A binder for this site on the ribosomal silencing factor RsfS faces a mixed chemical problem. Aromatic and aliphatic side chains, which favor burial, lie beside glutamates, which give up their water only reluctantly.

Target sequence: MLSDMESIRSTIEEIIDQNKGHDIVTFDVQNKTVIAKYMIIASGDSSRHVKALAEHVIKSLKPHDKIDVEGMDEGNWVVLNFQGIMVHIFRPEVREYYKIEELWN

Starting minibinder: SIIKLSKKALEAAIIRFGIEYGLIKSAEEFDKVMKQLKKFSKKELEEILDLVNSGKFKTMEEVLKAV

The predicted pose of the binder on its target:
């Protein structure tokens, strides 16, 4: 049962890691903005790998609650939102260009 | 942008560059702009991102009014 934010966050991180996602970073943003509680940022090696990572996360979370998904068609930058946990999965070149993790450093 | 971005990706990119270029200077402005961006279509967000990157504006208020 995924009933609290720490358990959900840890599960997402583990799924990404187990499926060869890399450069996984997580930010606690609960006291910095109203739009999210956590932001998880990770990389896949290709558009196909990025989509596969996203699919694994969706498969795990979908039975528990609604999950918002954007960017899946292209697989360059997929954004997931589950209960206030935002997950950004990038191709490495896209991640380097946009540097969205600098919002929280 | 050299790639097609989703709506949420466009919102994040606009905020990221808005902070970098000094168009967003406080936590209050951050939250205000995030709420305002929700009102725009994907096409409008693409235009906003271009305007942010243009270097022509001093505030996000000016950018959003230009759309």
């Amino acid at each position: 049962m995924l009933s609290d934010m720490e358990s959900i966050r840890s599960t997402i991180e583990e799924i990404i890691d187990q499926n060869k996602g890399h450069d996984i970073v997580t930010f606690d943003v609960q006291n910095k903005t109203v739009i999210a509680k956590y932001m998880i940022i990770a990389s896949g090696d290709s558009s196909r790998h990025v989509k596969a990572l996203a699919e694994h996360v969706i498969k795990s979370l979908k039975p528990h609650d609604k999950i918002d998904v954007e960017g899946m068609d292209e697989g360059n930058w997929v954004v997931l939102n589950f209960q206030g946990i935002m997950v950004h999965i990038f191709r490495p070149e896209v991640r380097e260009y946009y540097k969205i993790e600098e919002l929280w450093n | 942008s050299i790639i097609k971005l989703s709506k949420k990706a466009l919102e994040a990119a606009i905020i990221r560059f808005g902070i970098e270029y000094g168009l967003i200077k406080s936590a209050e402005e951050f939250d205000k702009v995030m709420k305002q961006l929700k009102k725009f279509s994907k096409k409008e967000l693409e235009e906003i991102l271009d305007l942010v990157n243009s270097g022509k504006f001093k505030t996000m208020e000016e950018v959003l009014k230009a759309v």

All structures and binding effects here are predictions from computer-built interfaces, not measurements.

The binder's opening loop lies against target Glu70, Glu74, Asn76, Trp77, Val94 and Tyr98. Its first helix runs from Glu70 past Trp77 and Tyr98 to Glu102 and Leu103, and its second meets Thr33, Ile35 and Trp104. Each design is made from the reference, meaning the best design so far, which is initially the starting sequence.

## Design 1: L5Q

Against the reference, L5Q is predicted to bind far worse. Binder Leu5, in the opening loop, rests against target Trp77 and Tyr98. The variant has no reliable pose, but a polar amide is presumably a poor replacement for hydrocarbon beside these rings.

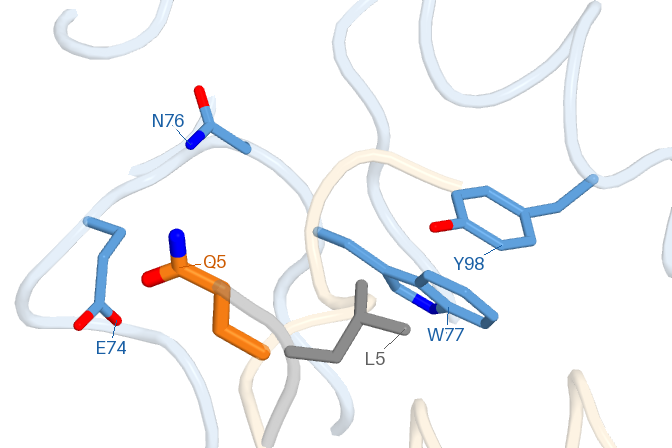
L5Q overlaid on the reference pose near target Trp77 and Tyr98, with the old side chain gray, the new one orange and target residues blue. Each close-up shows one of several predicted models, with close polar atoms joined by dashes; a bond that most other predictions lack is treated as absent in the text.

## Design 2: K4H

After K4H, the binder is expected to bind more loosely. Its loop residue Lys4 lies against target Glu74. Histidine is shorter and mostly neutral, so it may suit this acidic neighbor less well, although its placement is uncertain.

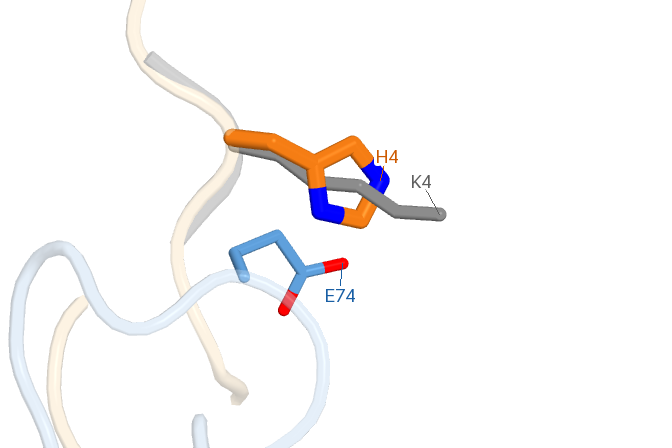
K4H beside target Glu74.

## Design 3: R16Q

Relative to the reference, R16Q has far weaker predicted binding. Arg16, on the binder's first helix, hydrogen-bonds to the backbone of target Tyr98 and Lys99, touches Lys99 and Leu103, and forms a salt bridge with Glu102. Glutamine can donate hydrogen bonds but has less reach and no charge, which may explain the loss.

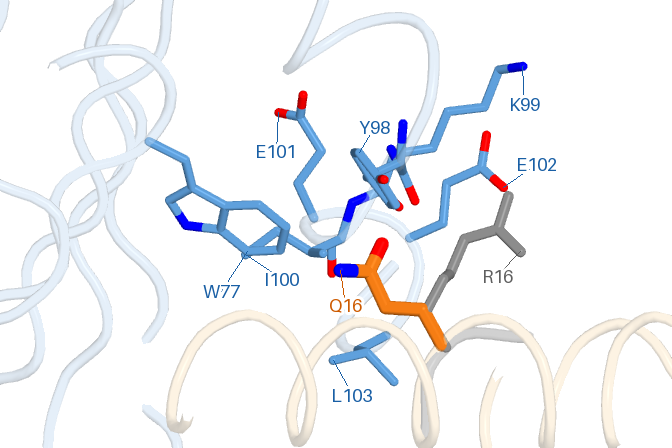
R16Q overlaid on the reference pose near target Tyr98, Lys99, Glu102 and Leu103.

## Design 4: A9E+A13E

The A9E+A13E variant loses much of its predicted affinity. On the binder's first helix, Ala9 meets target Trp77 and Ala13 meets target Tyr98. Glutamates would plausibly force bulk and charge against these rings, though the effects of the two swaps cannot be separated.

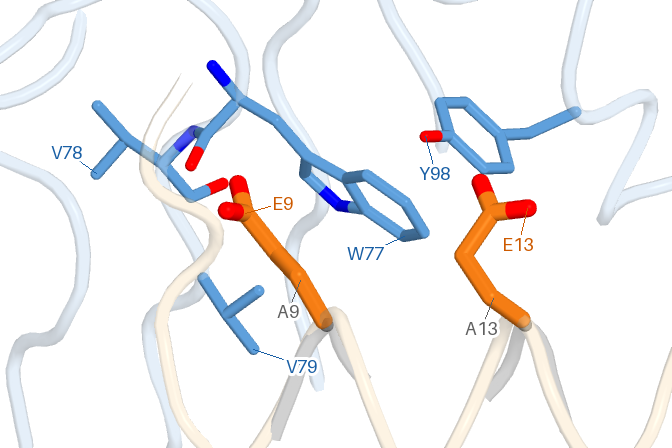
A9E+A13E overlaid on the reference pose near target Trp77, Val79 and Tyr98.

## Design 5: F17H

For F17H, the computed comparison with the reference comes out far worse. Binder Phe17, on the first helix, leans on target Tyr98. Histidine keeps a ring, but a smaller and more polar one, suggesting that aromaticity alone is not enough here.

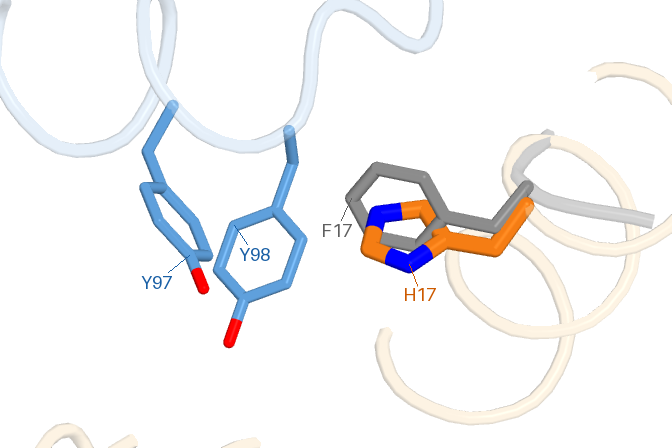
F17H beside target Tyr97 and Tyr98.

## Design 6: K4Y+R16E

After K4Y+R16E, modelled binding is much looser. The first swap removes a positive charge beside target Glu74, and the second turns the salt-bridge partner of target Glu102 into another acid. Repulsion is a reasonable suspect, but either swap could contribute.

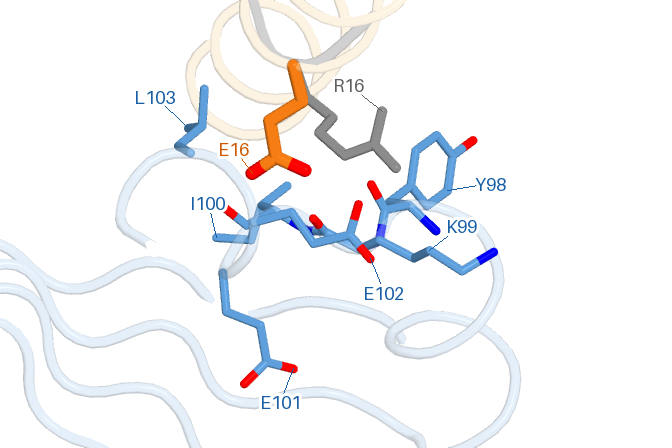
R16E overlaid on the reference pose near target Lys99, Glu102 and Leu103.

## Design 7: D31V

Relative to the reference, D31V is predicted to bind about the same. Asp31, on the binder's second helix, hydrogen-bonds to target Thr33, which valine's side chain cannot do. The binder adopts a different pose, with Val31 against target Asp68, so the tie says little about the original hydrogen bond's worth. The swap is not kept.

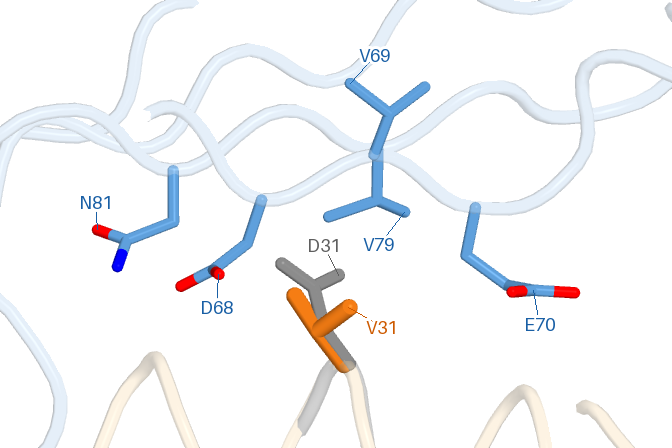
D31V with the old binder overlaid on the new pose, near target Asp68, Val69 and Glu70.

## Design 8: F17N

The F17N variant suffers a large drop in predicted affinity. Asparagine offers little of the broad nonpolar face that binder Phe17 presents to target Tyr98. Neither this variant nor F17H can be placed reliably, but both point to a need for hydrophobic surface here.

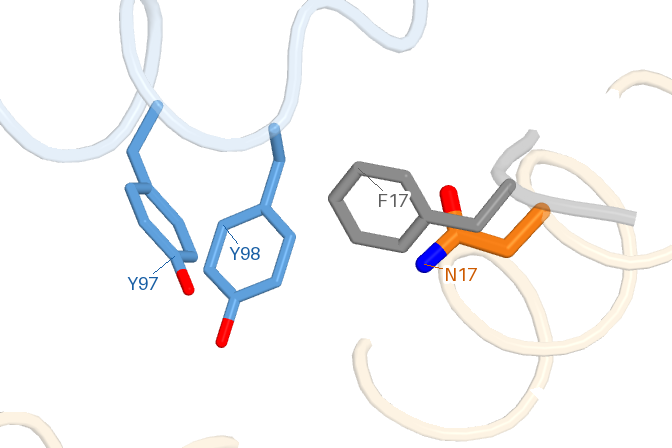
F17N beside target Tyr97 and Tyr98.

## Design 9: S6A

Set against the reference, S6A is computed to bind worse. Binder Ser6, just before the first helix, touches target Glu70 and hydrogen-bonds to it. Alanine is essentially serine without the hydroxyl, so the missing hydrogen bond is the likely cost.

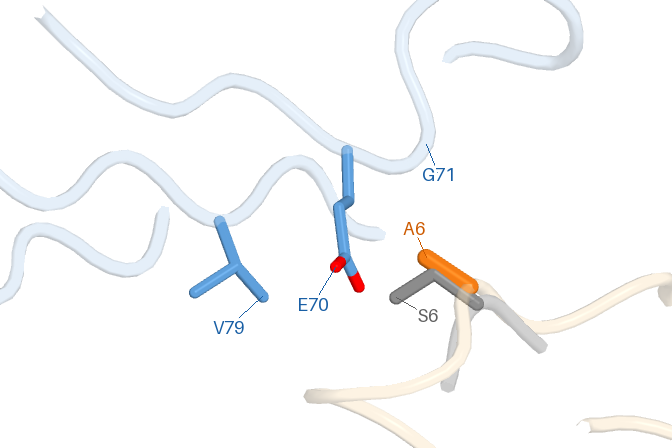
S6A beside target Glu70, Gly71 and Val79.

## Design 10: R16D

After R16D, the binder is expected to hold far more loosely. Aspartate is probably too short to reach the target backbone as binder Arg16 does, and it brings negative charge toward target Glu102. Like glutamine and glutamate here, it gives up the positive charge.

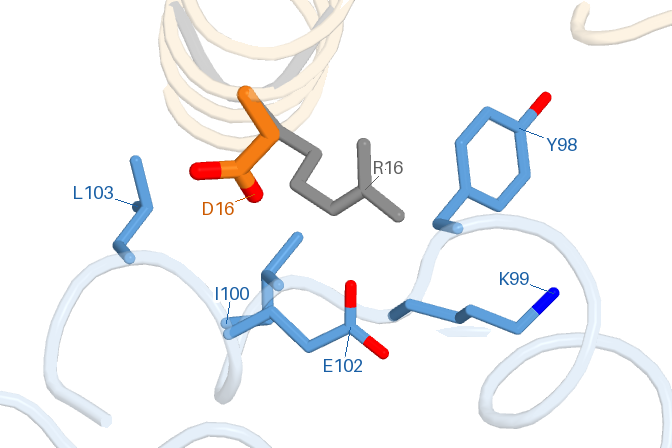
R16D overlaid on the reference pose near target Tyr98, Lys99 and Glu102.

## Design 11: S6N+A9E

Compared with the reference, S6N+A9E has far poorer predicted binding. Asparagine may not reproduce the geometry of serine's hydrogen bond to target Glu70, while glutamate puts charge beside target Trp77. A9E also appears in design 4, but never alone, so its share remains uncertain.

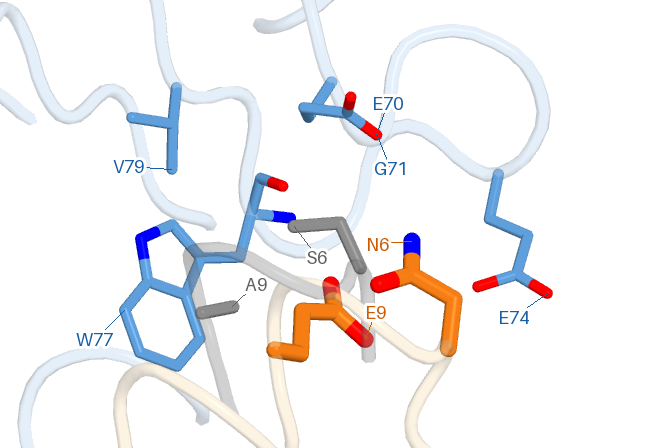
S6N+A9E near target Glu70, Glu74 and Trp77.

## Design 12: S6R

The S6R variant loses a great deal of computed affinity. Arginine might seem a natural partner for target Glu70, yet no dependable pose emerges. Binder Ser6 sits directly against that glutamate, and there may be no room for a long side chain.

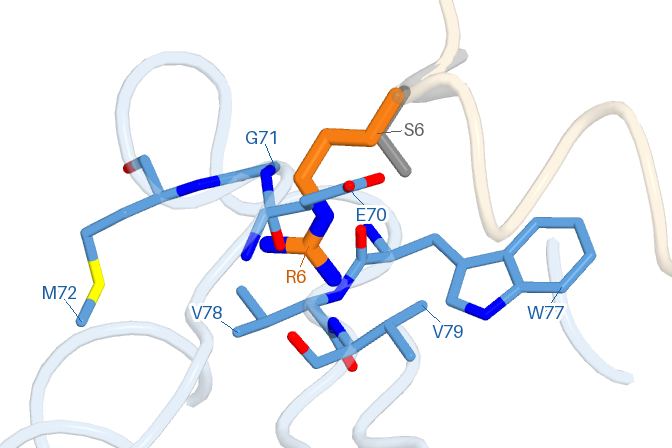
S6R overlaid on the reference pose near target Glu70, Trp77 and Val79.

## Design 13: S6K

With S6K, the prediction is far worse than for the reference. Lysine likewise replaces the compact hydroxyl beside target Glu70 with a long cation. Together, the swaps at binder position 6 suggest that small size and a well-placed hydrogen bond matter more than opposite charge.

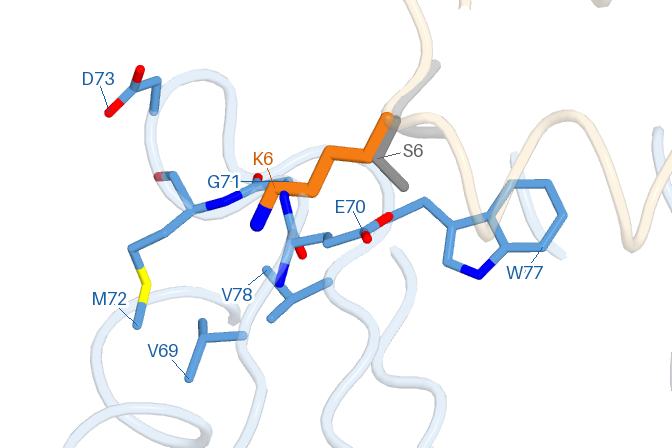
S6K overlaid on the reference pose near target Glu70, Gly71 and Trp77.

## Design 14: L5I

After L5I, predicted binding is much weaker. Isoleucine matches leucine in size and nonpolar character but branches closer to the backbone. Read alongside L5Q, this suggests that the surface formed by target Trp77 and Tyr98 selects for shape as well as hydrophobicity.

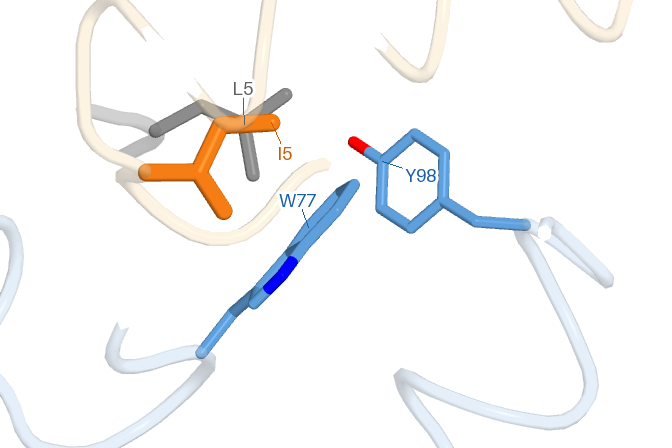
L5I beside target Trp77 and Tyr98.

## Design 15: S1N

Relative to the reference, S1N is expected to bind about equally well. Neither serine nor asparagine at the binder's N terminus makes lasting contact with the target. Elsewhere, binder Asp31 picks up a contact with target Val34 without evident benefit, and the reference stays unchanged.

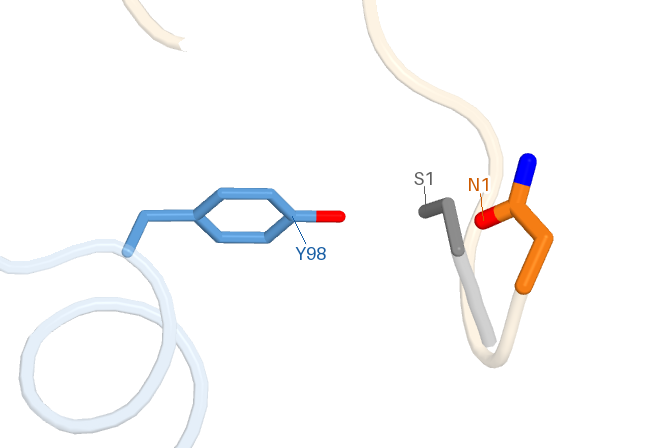
S1N shown with target Tyr98.

## Design 16: S1W+A9F

The S1W+A9F variant falls sharply in predicted affinity. Binder Ser1 has no stable partner, whereas binder Ala9 sits against target Trp77. Crowding by the new phenyl ring is therefore the likelier explanation, though an effect of the terminal tryptophan cannot be excluded.

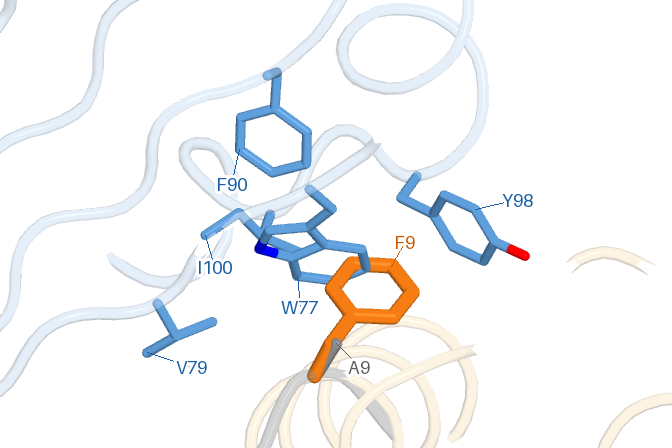
A9F overlaid on the reference pose near target Trp77, Val79 and Tyr98.

## Design 17: I19V

Against the reference, I19V is predicted to bind better. Ile19, on the binder's first helix, only grazes target Leu103, while the smaller valine settles against it. Contacts also appear between binder Ala13 and target Trp77, binder Phe17 and target Tyr97, and binder Asp31 and target Val34. Trimming the side chain may let the binder seat more closely. This design becomes the reference.

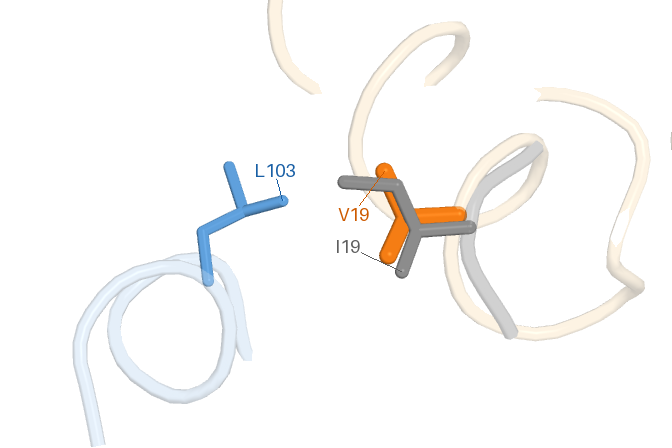
I19V beside target Leu103.

## Design 18: I2P

After I2P, the binder is expected to bind far more tightly. Neither residue at this loop position keeps a contact with the target, so contacts do not explain the gain. Proline restricts the backbone and might steady the neighboring binder residues Ile3 to Ser6, which do touch the target. I2P joins I19V in the reference.

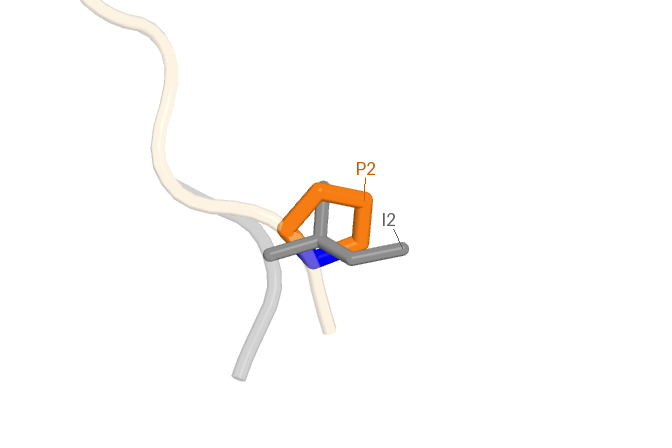
I2P, with no target residue near enough to be drawn.

## Design 19: R16K+M34A

Relative to the reference, R16K+M34A has better predicted binding. In this reference, binder Arg16 hydrogen-bonds to the backbone of target Lys99. Lys16 bonds to the backbone of target Tyr98 instead, while keeping the Glu102 salt bridge and the packing along Lys99, Ile100, Glu102 and Leu103. Retaining the positive charge plausibly sets lysine apart from the other replacements here.

On the second helix, binder Met34 rests on target Ile35, which alanine scarcely reaches. Binder Glu20 also comes close to target Glu102, a potentially repulsive pairing. These contacts do not clearly explain the gain, and neither swap can be credited alone. Both are carried forward.

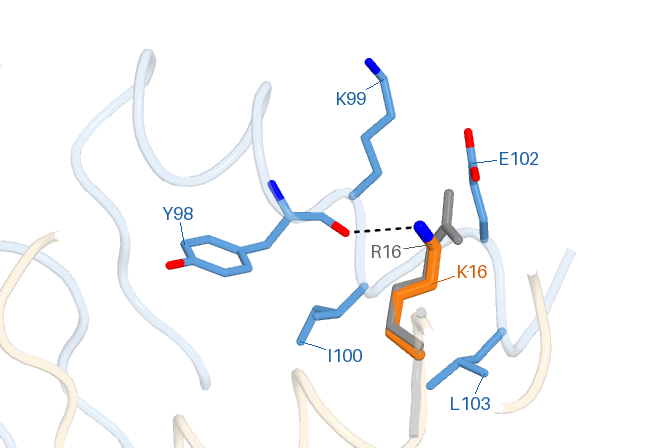
R16K near target Tyr98, Lys99, Ile100, Glu102 and Leu103.

## The resulting binder

The best design overall is I2P+R16K+I19V+M34A, which has a confidently modelled interface and is predicted to bind far better than the start.

Its sequence: SPIKLSKKALEAAIIKFGVEYGLIKSAEEFDKVAKQLKKFSKKELEEILDLVNSGKFKTMEEVLKAV

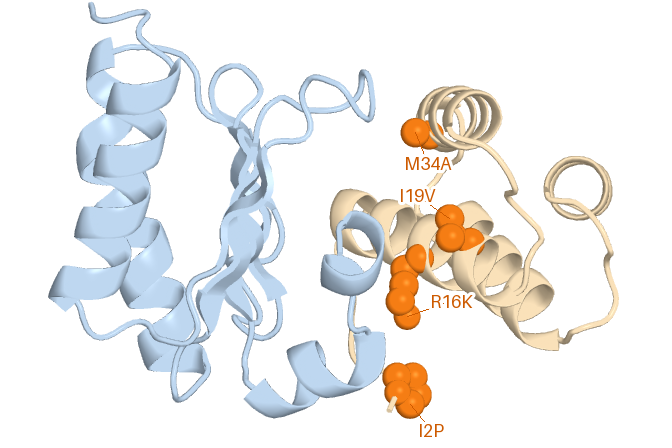
The whole final complex, with the target pale blue, the binder pale orange and the side chains that differ from the start as orange spheres.

The predictions favor a closely fitted nonpolar surface over target Trp77 and Tyr98. On the binder, that means leucine at position 5, phenylalanine at 17 and probably small residues at 9 and 13, although those alanines change only in paired swaps. Valine is preferred to isoleucine at 19, against target Leu103. Binder Ile3, Lys7, Lys8, Ala12, Ile15 and Phe30 also line the interface, but their alternatives are untested.

For the target's acids, the predictions favor binder Ser6 beside Glu70, Lys4 beside Glu74, and a long, positive side chain at 16 beside Glu102. They also favor proline at binder position 2, just outside the interface, and accept alanine at 34 together with Lys16.

The binder changes they argue against are polarity or early branching at 5, smaller polar residues at 17, bulk or loss of the hydroxyl at 6, neutral or acidic residues at 16, and probably large or charged side chains at 9 and 13.